Interviewer: This site on a bacterial GNAT superfamily N-acetyltransferase poses a mixed problem: a binder has to cover exposed nonpolar side chains while accommodating the charges around them.

The target sequence is: MSNLTVRHAKIVDAPEIAVCLSALGYGTECSLVSERLASFADSSTDAVFVASASDLTSMLGVVSVHLLPLFHTTGLLGRITSLAVNPSTHGKGVGKALVSAAEQWAWGKGAKRMEVTSGDHRPAAHGFYQAVGYSLDERRFIKHAAKAS

The starting design, a 90-residue minibinder, is: NAAEKLIKMFRELRKDADELQQANDKGEIIDETRIKRIKKLLKALKKLAKKLKNDPEAQKKYGIDFETLAARLKFYADFAKKFEEEAKKQ

Predicted complex (target, then binder):
């Protein structure tokens, strides 16, 4: 892996991104990825980065990051909501490069801190985030909408 | 061989689609010739996919997953249809 490039995602990346997200287990449709990329194209508070090799026949990974205002303090919260890395590139620094790009983007936008929600019971993901400087801080509570909507 | 040709043609297809998208983002008139090339590449890719469906050794050697292939073909078909419809408004 000699020519790792990390850049903002383009709409034409959607099928390759969908493949990467499937490796994370989401089963995400390419049409949803395309819709999200289009809606984020002019956003100042949402970003998606992709990692690719120079020959660009496959996507190595993808990260999404978003800015939230904090009601009770100044500054913004930068939150990573998706990080997917092609398993064939595991251990080659793709995840670290993607997280770094998300962080630099968020810091440049005035984010005060970064947060990520790791998978429920995935210790390997916890080890990765700790290795790149994240601390386990608090638990997350989740409530799902009723199906009557 | 058919697998190598398929991979090369997806690269060509992606390049054409990306250029069409970039030109449209700049406000340029939609290039109907590029839409026709994309549709021609899609037709040829369908034929190659059909040929490779009966060649599991080539599929394994080149890492061809037919679910991923189908998703790619559908994306570019929808992409071409979108731009075809927008071109009619010019």
């Amino acid at each position: 892996m000699s020519n790792l490039t990390v850049r903002h995602a383009k709409i034409v990346d959607a099928p390759e991104i969908a493949v990467c997200l499937s490796a994370l287990g989401y089963g995400t449709e390419c049409s949803l990825v395309s819709e999200r990329l289009a809606s984020f194209a002019d956003s100042s508070t949402d970003a998606v980065f992709v990692a690719s090799a120079s020959d660009l026949t496959s996507m190595l990974g993808v990260v999404s990051v978003h800015l939230l205002p904090l009601f009770h303090t100044t500054g913004l919260l930068g939150r990573i909501t998706s990080l997917a890395v092609n398993p064939s590139t595991h251990g080659k620094g793709v995840g670290k490069a993607l997280v770094s790009a998300a962080e630099q983007w968020a810091w440049g936008k005035g984010a005060k801190r970064m947060e990520v929600t790791s998978g429920d019971h995935r210790p390997a993901a916890h080890g990765f985030y700790q290795a790149v400087g994240y601390s386990l801080d608090e638990r997350r509570f989740i409530k799902h909408a009723a199906k009557a909507s | 061989n058919a697998a190598e040709k398929l991979i090369k043609m997806f690269r060509e297809l992606r390049k054409d689609a990306d250029e069409l998208q970039q030109a449209n983002d700049k406000g340029e008139i939609i290039d109907e010739t590029r839409i026709k090339r994309i549709k021609k590449l899609l037709k040829a890719l369908k034929k190659l996919a059909k040929k490779l469906k009966n060649d599991p050794e080539a599929q394994k050697k080149y890492g061809i997953d037919f679910e991923t292939l189908a998703a790619r073909l559908k994306f570019y078909a929808d992409f071409a249809k979108k731009f075809e419809e927008e071109a009619k408004k010019q």

How do they meet?

Designer: Every structure and binding effect here comes from computation, with nothing measured. From the binder's helix 4, F75 lies against target V12, A14, P15 and C30, while R72 touches target P15. From helix 1, D18 forms a salt bridge with target K10, and R14 pairs with target D13 and E16.

Interviewer: The opening step combines A17L and R72T. A17 grazes target V12, and R72 rests on target P15. What happens?

Designer: Predicted binding is essentially unchanged, so the starting design remains the running best. L17 still only grazes target V12, and T72 keeps the contact with target P15. Some neighboring contacts are exchanged, and either mutation could be masking the other's effect.

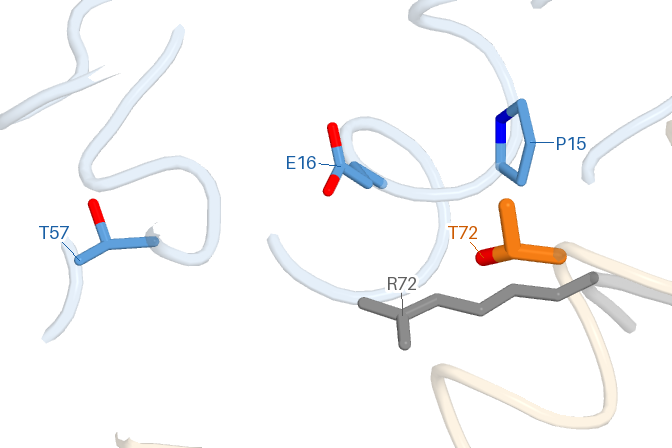
R72T near target P15, E16 and T57, with the old side chain gray, the new one orange and target residues blue. Throughout, dashed lines are the polar contacts of just the one model drawn; the text follows the consensus of the predictions, so the two can differ.

Interviewer: What about F79W, in helix 4, where the phenylalanine brushes target V12?

Designer: It is predicted to weaken binding and is dropped. The variant has no reliable placement on the target. The larger ring may not fit at this edge, but there are no contacts to confirm that.

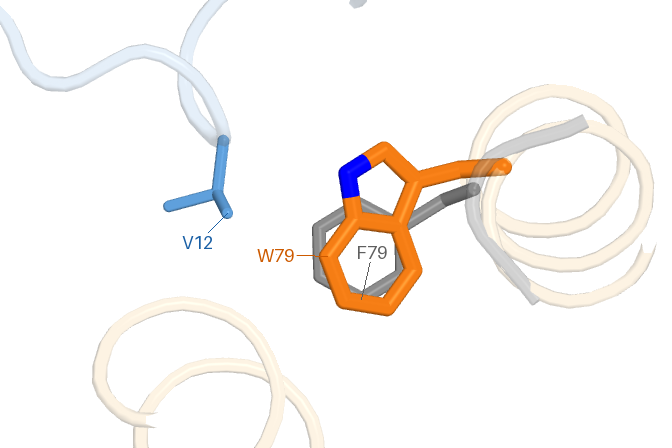
F79W beside target V12.

Interviewer: Next come E67K and L69T, also in helix 4. Neither original residue has a lasting target contact.

Designer: The pair is predicted to strengthen binding greatly and becomes the running best. Neither new residue holds a target contact either, and binder R14 even loses its salt bridge to target E16, so the contacts don't explain the gain. An indirect effect on the helix or overall charge is possible, and neither mutation can be credited alone.

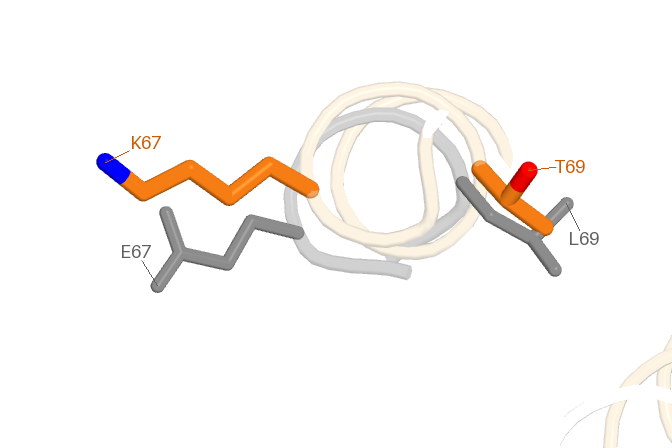
E67K and L69T, with the old binder overlaid on the new pose and no target residue near enough to draw.

Interviewer: On that background, take R14Q with D65L. R14 now touches target V12 and pairs with target D13, close to the target's positive R7 and K10. D65, in a loop, has no consistent contact.

Designer: The predicted effect is negative, and both are discarded. Q14 hydrogen-bonds to target D13, E16 and the V12 backbone, while L65 finds no partner. Neutral hydrogen bonds may be a poor substitute for the salt bridge, though the loop mutation could also be responsible.

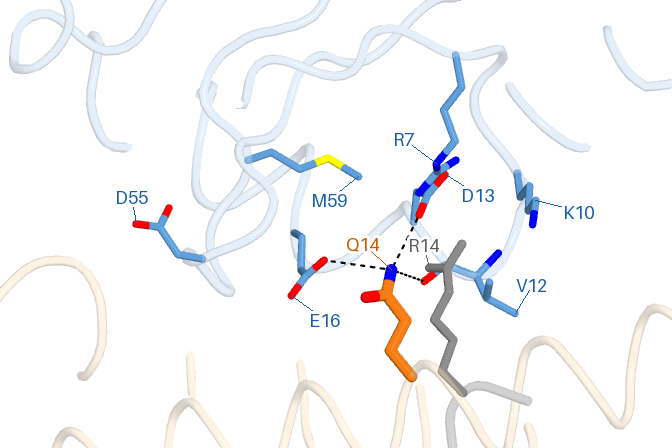
R14Q among target R7, K10, V12, D13 and E16.

Interviewer: And R11N? In the running best, this helix 1 arginine has no persistent hold on the target.

Designer: That is expected to be a weaker binder, so R11 stays. N11 skims target D55 and L56, while binder R14 and Q21 lose their contacts with target V12 and I11, respectively. Asparagine suits helices less well than arginine, which may unsettle this stretch.

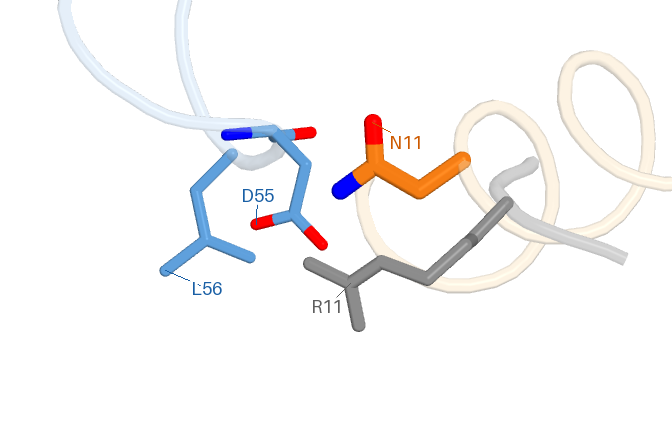
R11N near target D55 and L56.

Interviewer: D18 makes the salt bridge to target K10 and also leans on target V12. How does D18N fare?

Designer: It is computed to be highly unfavorable and is rejected. The binder shifts position, and N18 hydrogen-bonds to target R7 instead. Asparagine is nearly the same size as aspartate but neutral, which suggests that the charge pairing with target K10 helps locate helix 1.

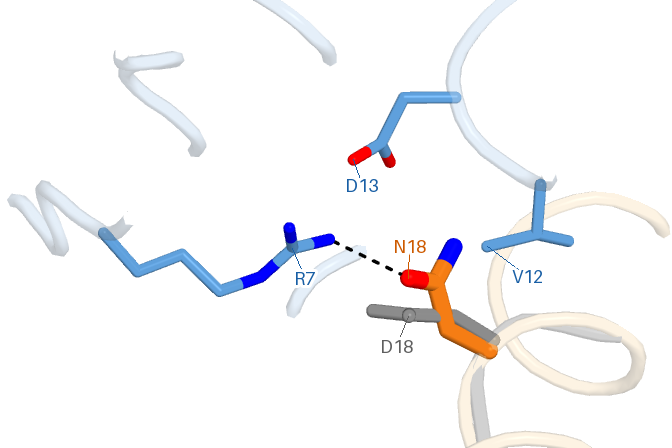
D18N near target R7, V12 and D13, with the old binder overlaid on the new pose.

Interviewer: What does F10L do, given that this helix 1 phenylalanine keeps no regular contact with the target?

Designer: It is predicted to be harmful, and F10 is retained. L10 makes no regular contact either, so the interface offers no explanation. Perhaps phenylalanine supports the binder's own packing.

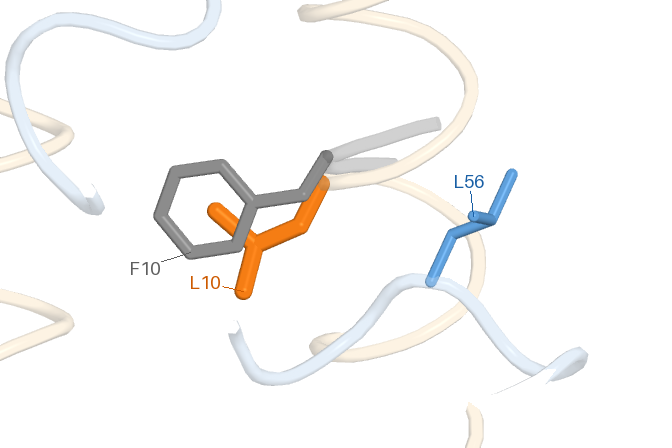
F10L with target L56 nearby.

Interviewer: Now D18K with K67P. D18 has its contacts with target K10 and V12, and K67 has no stable target partner.

Designer: This variant is expected to be a much weaker binder and is set aside. No dependable bound arrangement emerges. Lysine would put a positive charge opposite target K10, consistent with the loss on neutralizing D18, but proline could also disrupt helix 4. The two effects can't be separated.

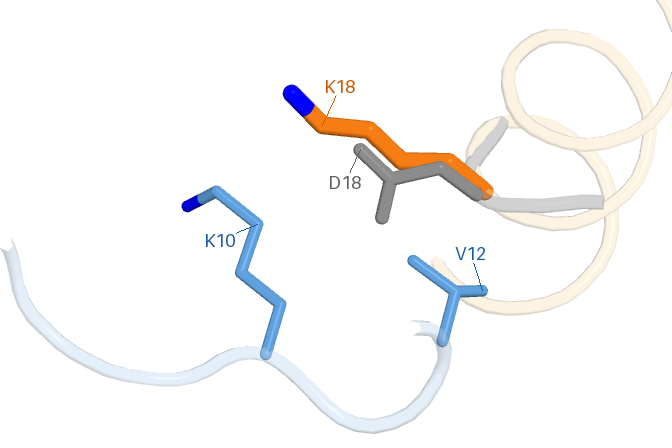
D18K near target K10 and V12.

Interviewer: Suppose F10, with no sustained target contact, is changed by F10Y.

Designer: That mutation is predicted to weaken binding, so it isn't kept. Y10 touches and hydrogen-bonds to target E16, but binder R14 loses target V12 and binder F75 loses target I11. With both leucine and tyrosine falling short, the position may need phenylalanine's particular shape and nonpolar character. A new hydrogen bond doesn't guarantee a better interface.

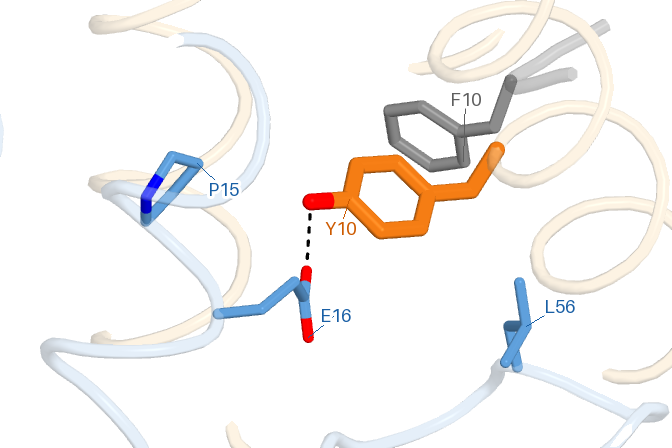
F10Y near target P15, E16 and L56.

Interviewer: What about R14N alone? The arginine lies against target V12 and bridges to target D13, with target R7 and K10 close by.

Designer: The predicted effect is strongly negative, and R14 stays. N14 retains only the contact with target V12. Both neutral replacements remove the salt bridge, and both variants fare worse, suggesting that reaching target D13 with a positive charge outweighs the repulsion nearby.

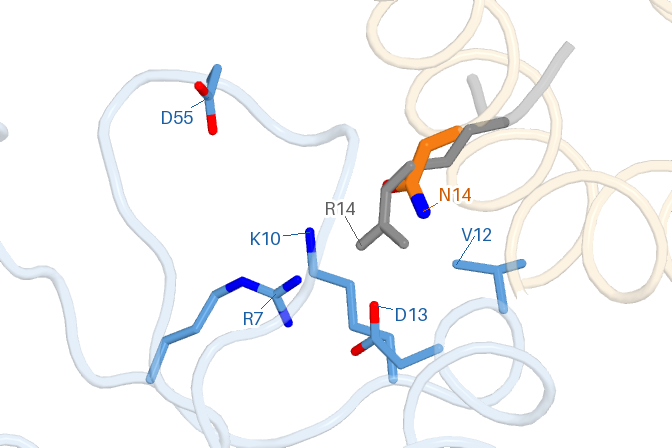
R14N among target R7, K10, V12 and D13.

Interviewer: The next step joins Q21M and A71P. Q21, in helix 1, sits against target I11, and A71, in helix 4, lightly touches target P15.

Designer: Together they are predicted to be very harmful, and neither is adopted. The pose moves, with M21 still against target I11 and P71 just reaching target C30. Proline lacks the backbone hydrogen a helix needs, making it a plausible cause, but methionine's own effect is unknown.

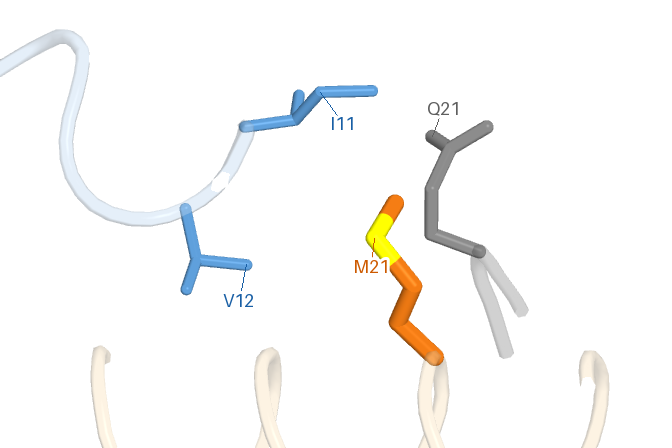
Q21M beside target I11 and V12.

Interviewer: Y76, in helix 4, makes only a glancing contact with target V12. What follows from Y76V?

Designer: Binding is predicted to weaken sharply, so the tyrosine remains. V76 has no lasting target contact, and neighboring binder F75 loses target A14. The large ring may brace this part of the interface, a job for which small, beta-branched valine is poorly suited.

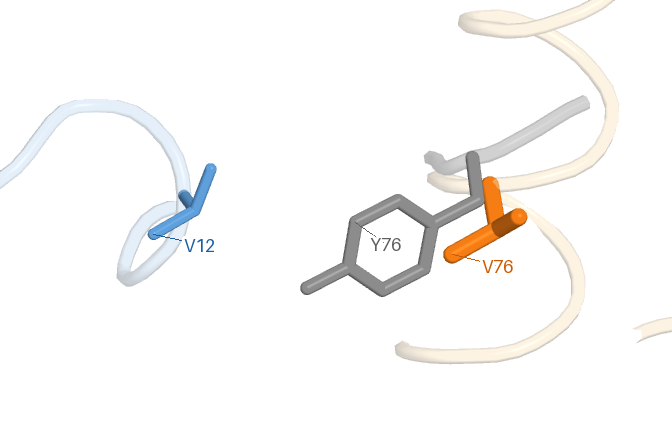
Y76V near target V12.

Interviewer: And A17W, where the alanine just brushes target V12?

Designer: It is computed to be strongly unfavorable and goes no further. The complex has no trustworthy pose. Leucine appeared tolerable here alongside R72T, so the position may accept some added bulk while lacking room for tryptophan.

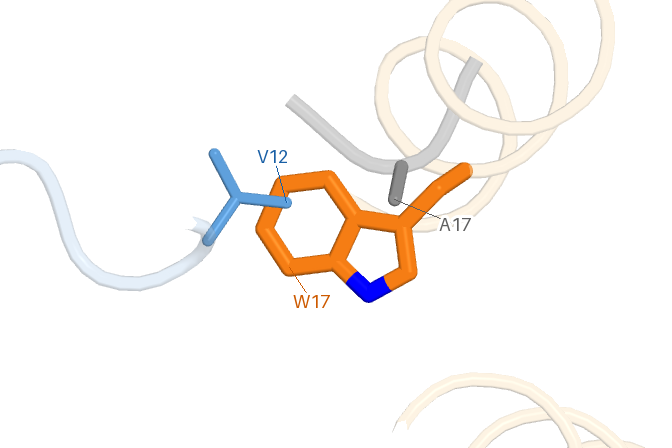
A17W beside target V12.

Interviewer: F75 now nestles among target I11, V12, A14, P15 and C30. What is the result of F75L?

Designer: A far weaker binder is expected, and F75 is kept. The variant can't be placed with confidence. Leucine is still hydrophobic, so the likely issue is shape: a broad, flat ring can cover this patch in a way that a smaller, branched side chain cannot.

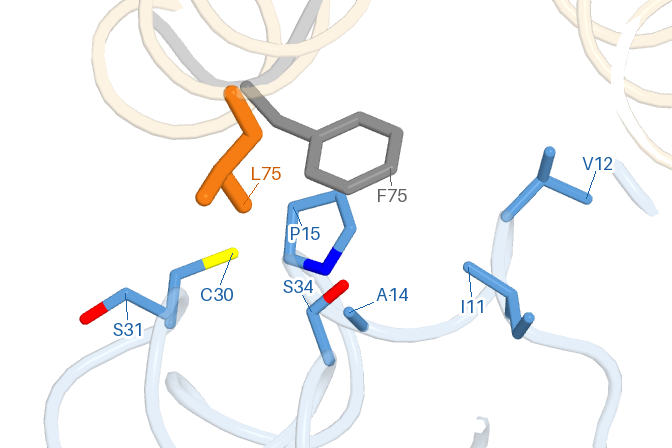
F75L near target I11, V12, A14, P15 and C30, with the variant overlaid on the earlier design's pose.

Interviewer: Take Q21L by itself, replacing the glutamine that rests against target I11.

Designer: It is predicted to strengthen binding substantially and joins E67K and L69T in the running best. L21 meets the same target I11, now with a nonpolar side chain that also favors helices. That better match probably explains the gain, even though binder D25 comes near the similarly charged target D42. The earlier methionine came with a proline, so it doesn't contradict this reading.

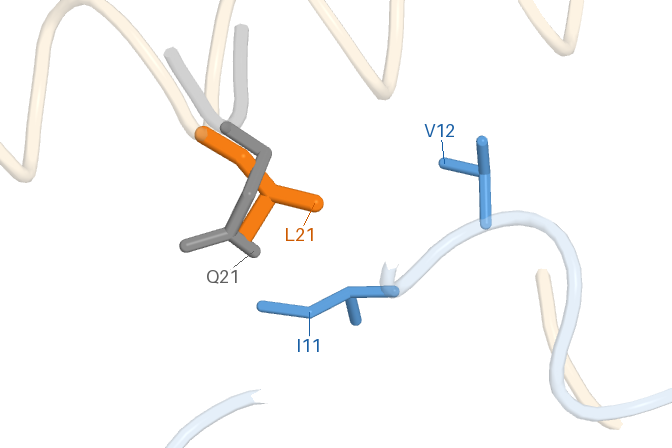
Q21L beside target I11 and V12.

Interviewer: What about R72Q? In the running best, R72 lies against target P15 and E16 and forms a salt bridge with the latter.

Designer: The mutation is predicted to be helpful and is carried forward. Q72 preserves both contacts and hydrogen-bonds to target E16. The binder's loop gains backbone hydrogen bonds from G63 and D65 to target T57, while binder F75 loses target I11. The shorter side chain may let the loop settle closer. The earlier R72T variant, with no net change, also suggests that arginine is dispensable here.

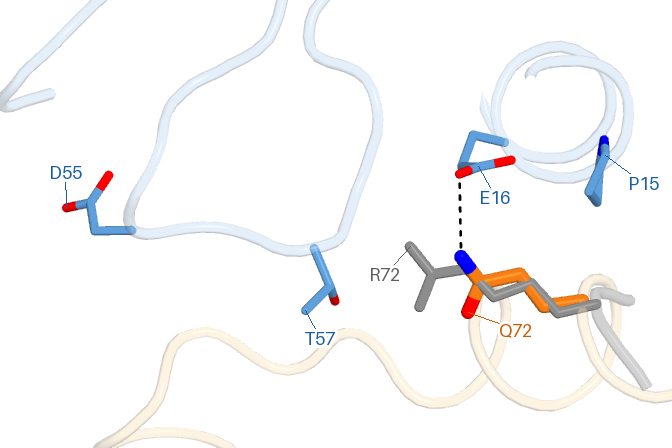
R72Q near target P15, E16, D55 and T57.

Interviewer: Which design comes out best overall?

Designer: The one carrying Q21L, E67K, L69T and R72Q. It is expected to be a much stronger binder than the start, and its interface is predicted with confidence.

Its sequence is: NAAEKLIKMFRELRKDADELLQANDKGEIIDETRIKRIKKLLKALKKLAKKLKNDPEAQKKYGIDFKTTAAQLKFYADFAKKFEEEAKKQ

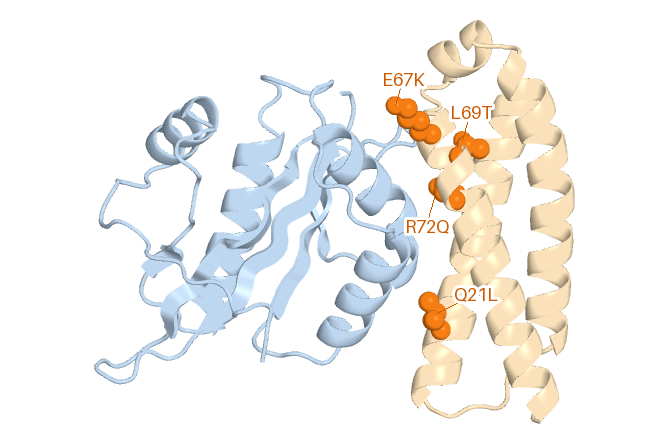
The final complex, with the target pale blue, the binder pale orange and side chains that differ from the start as orange spheres.

Interviewer: So what does this target want from a binder?

Designer: The predictions favor nonpolar cover flanked by well-placed polar groups. Binder F75 supplies an aromatic ring over target V12, A14, P15 and C30, and L21 supplies a hydrophobic partner for target I11. Position 18 favors a negative charge facing target K10, and position 14 a long, positive side chain reaching target D13. At 72, neutral glutamine suits target P15 and E16, with the nearby loop backbone bonding to target T57.

They also favor keeping binder F10, R11 and Y76, and the K67 and T69 pair, despite little direct contact. The things to avoid are neutralizing 14 or 18, shrinking the rings at 75 or 76, placing tryptophan at 17 or 79, and probably putting proline in helix 4, although it only appears alongside other mutations.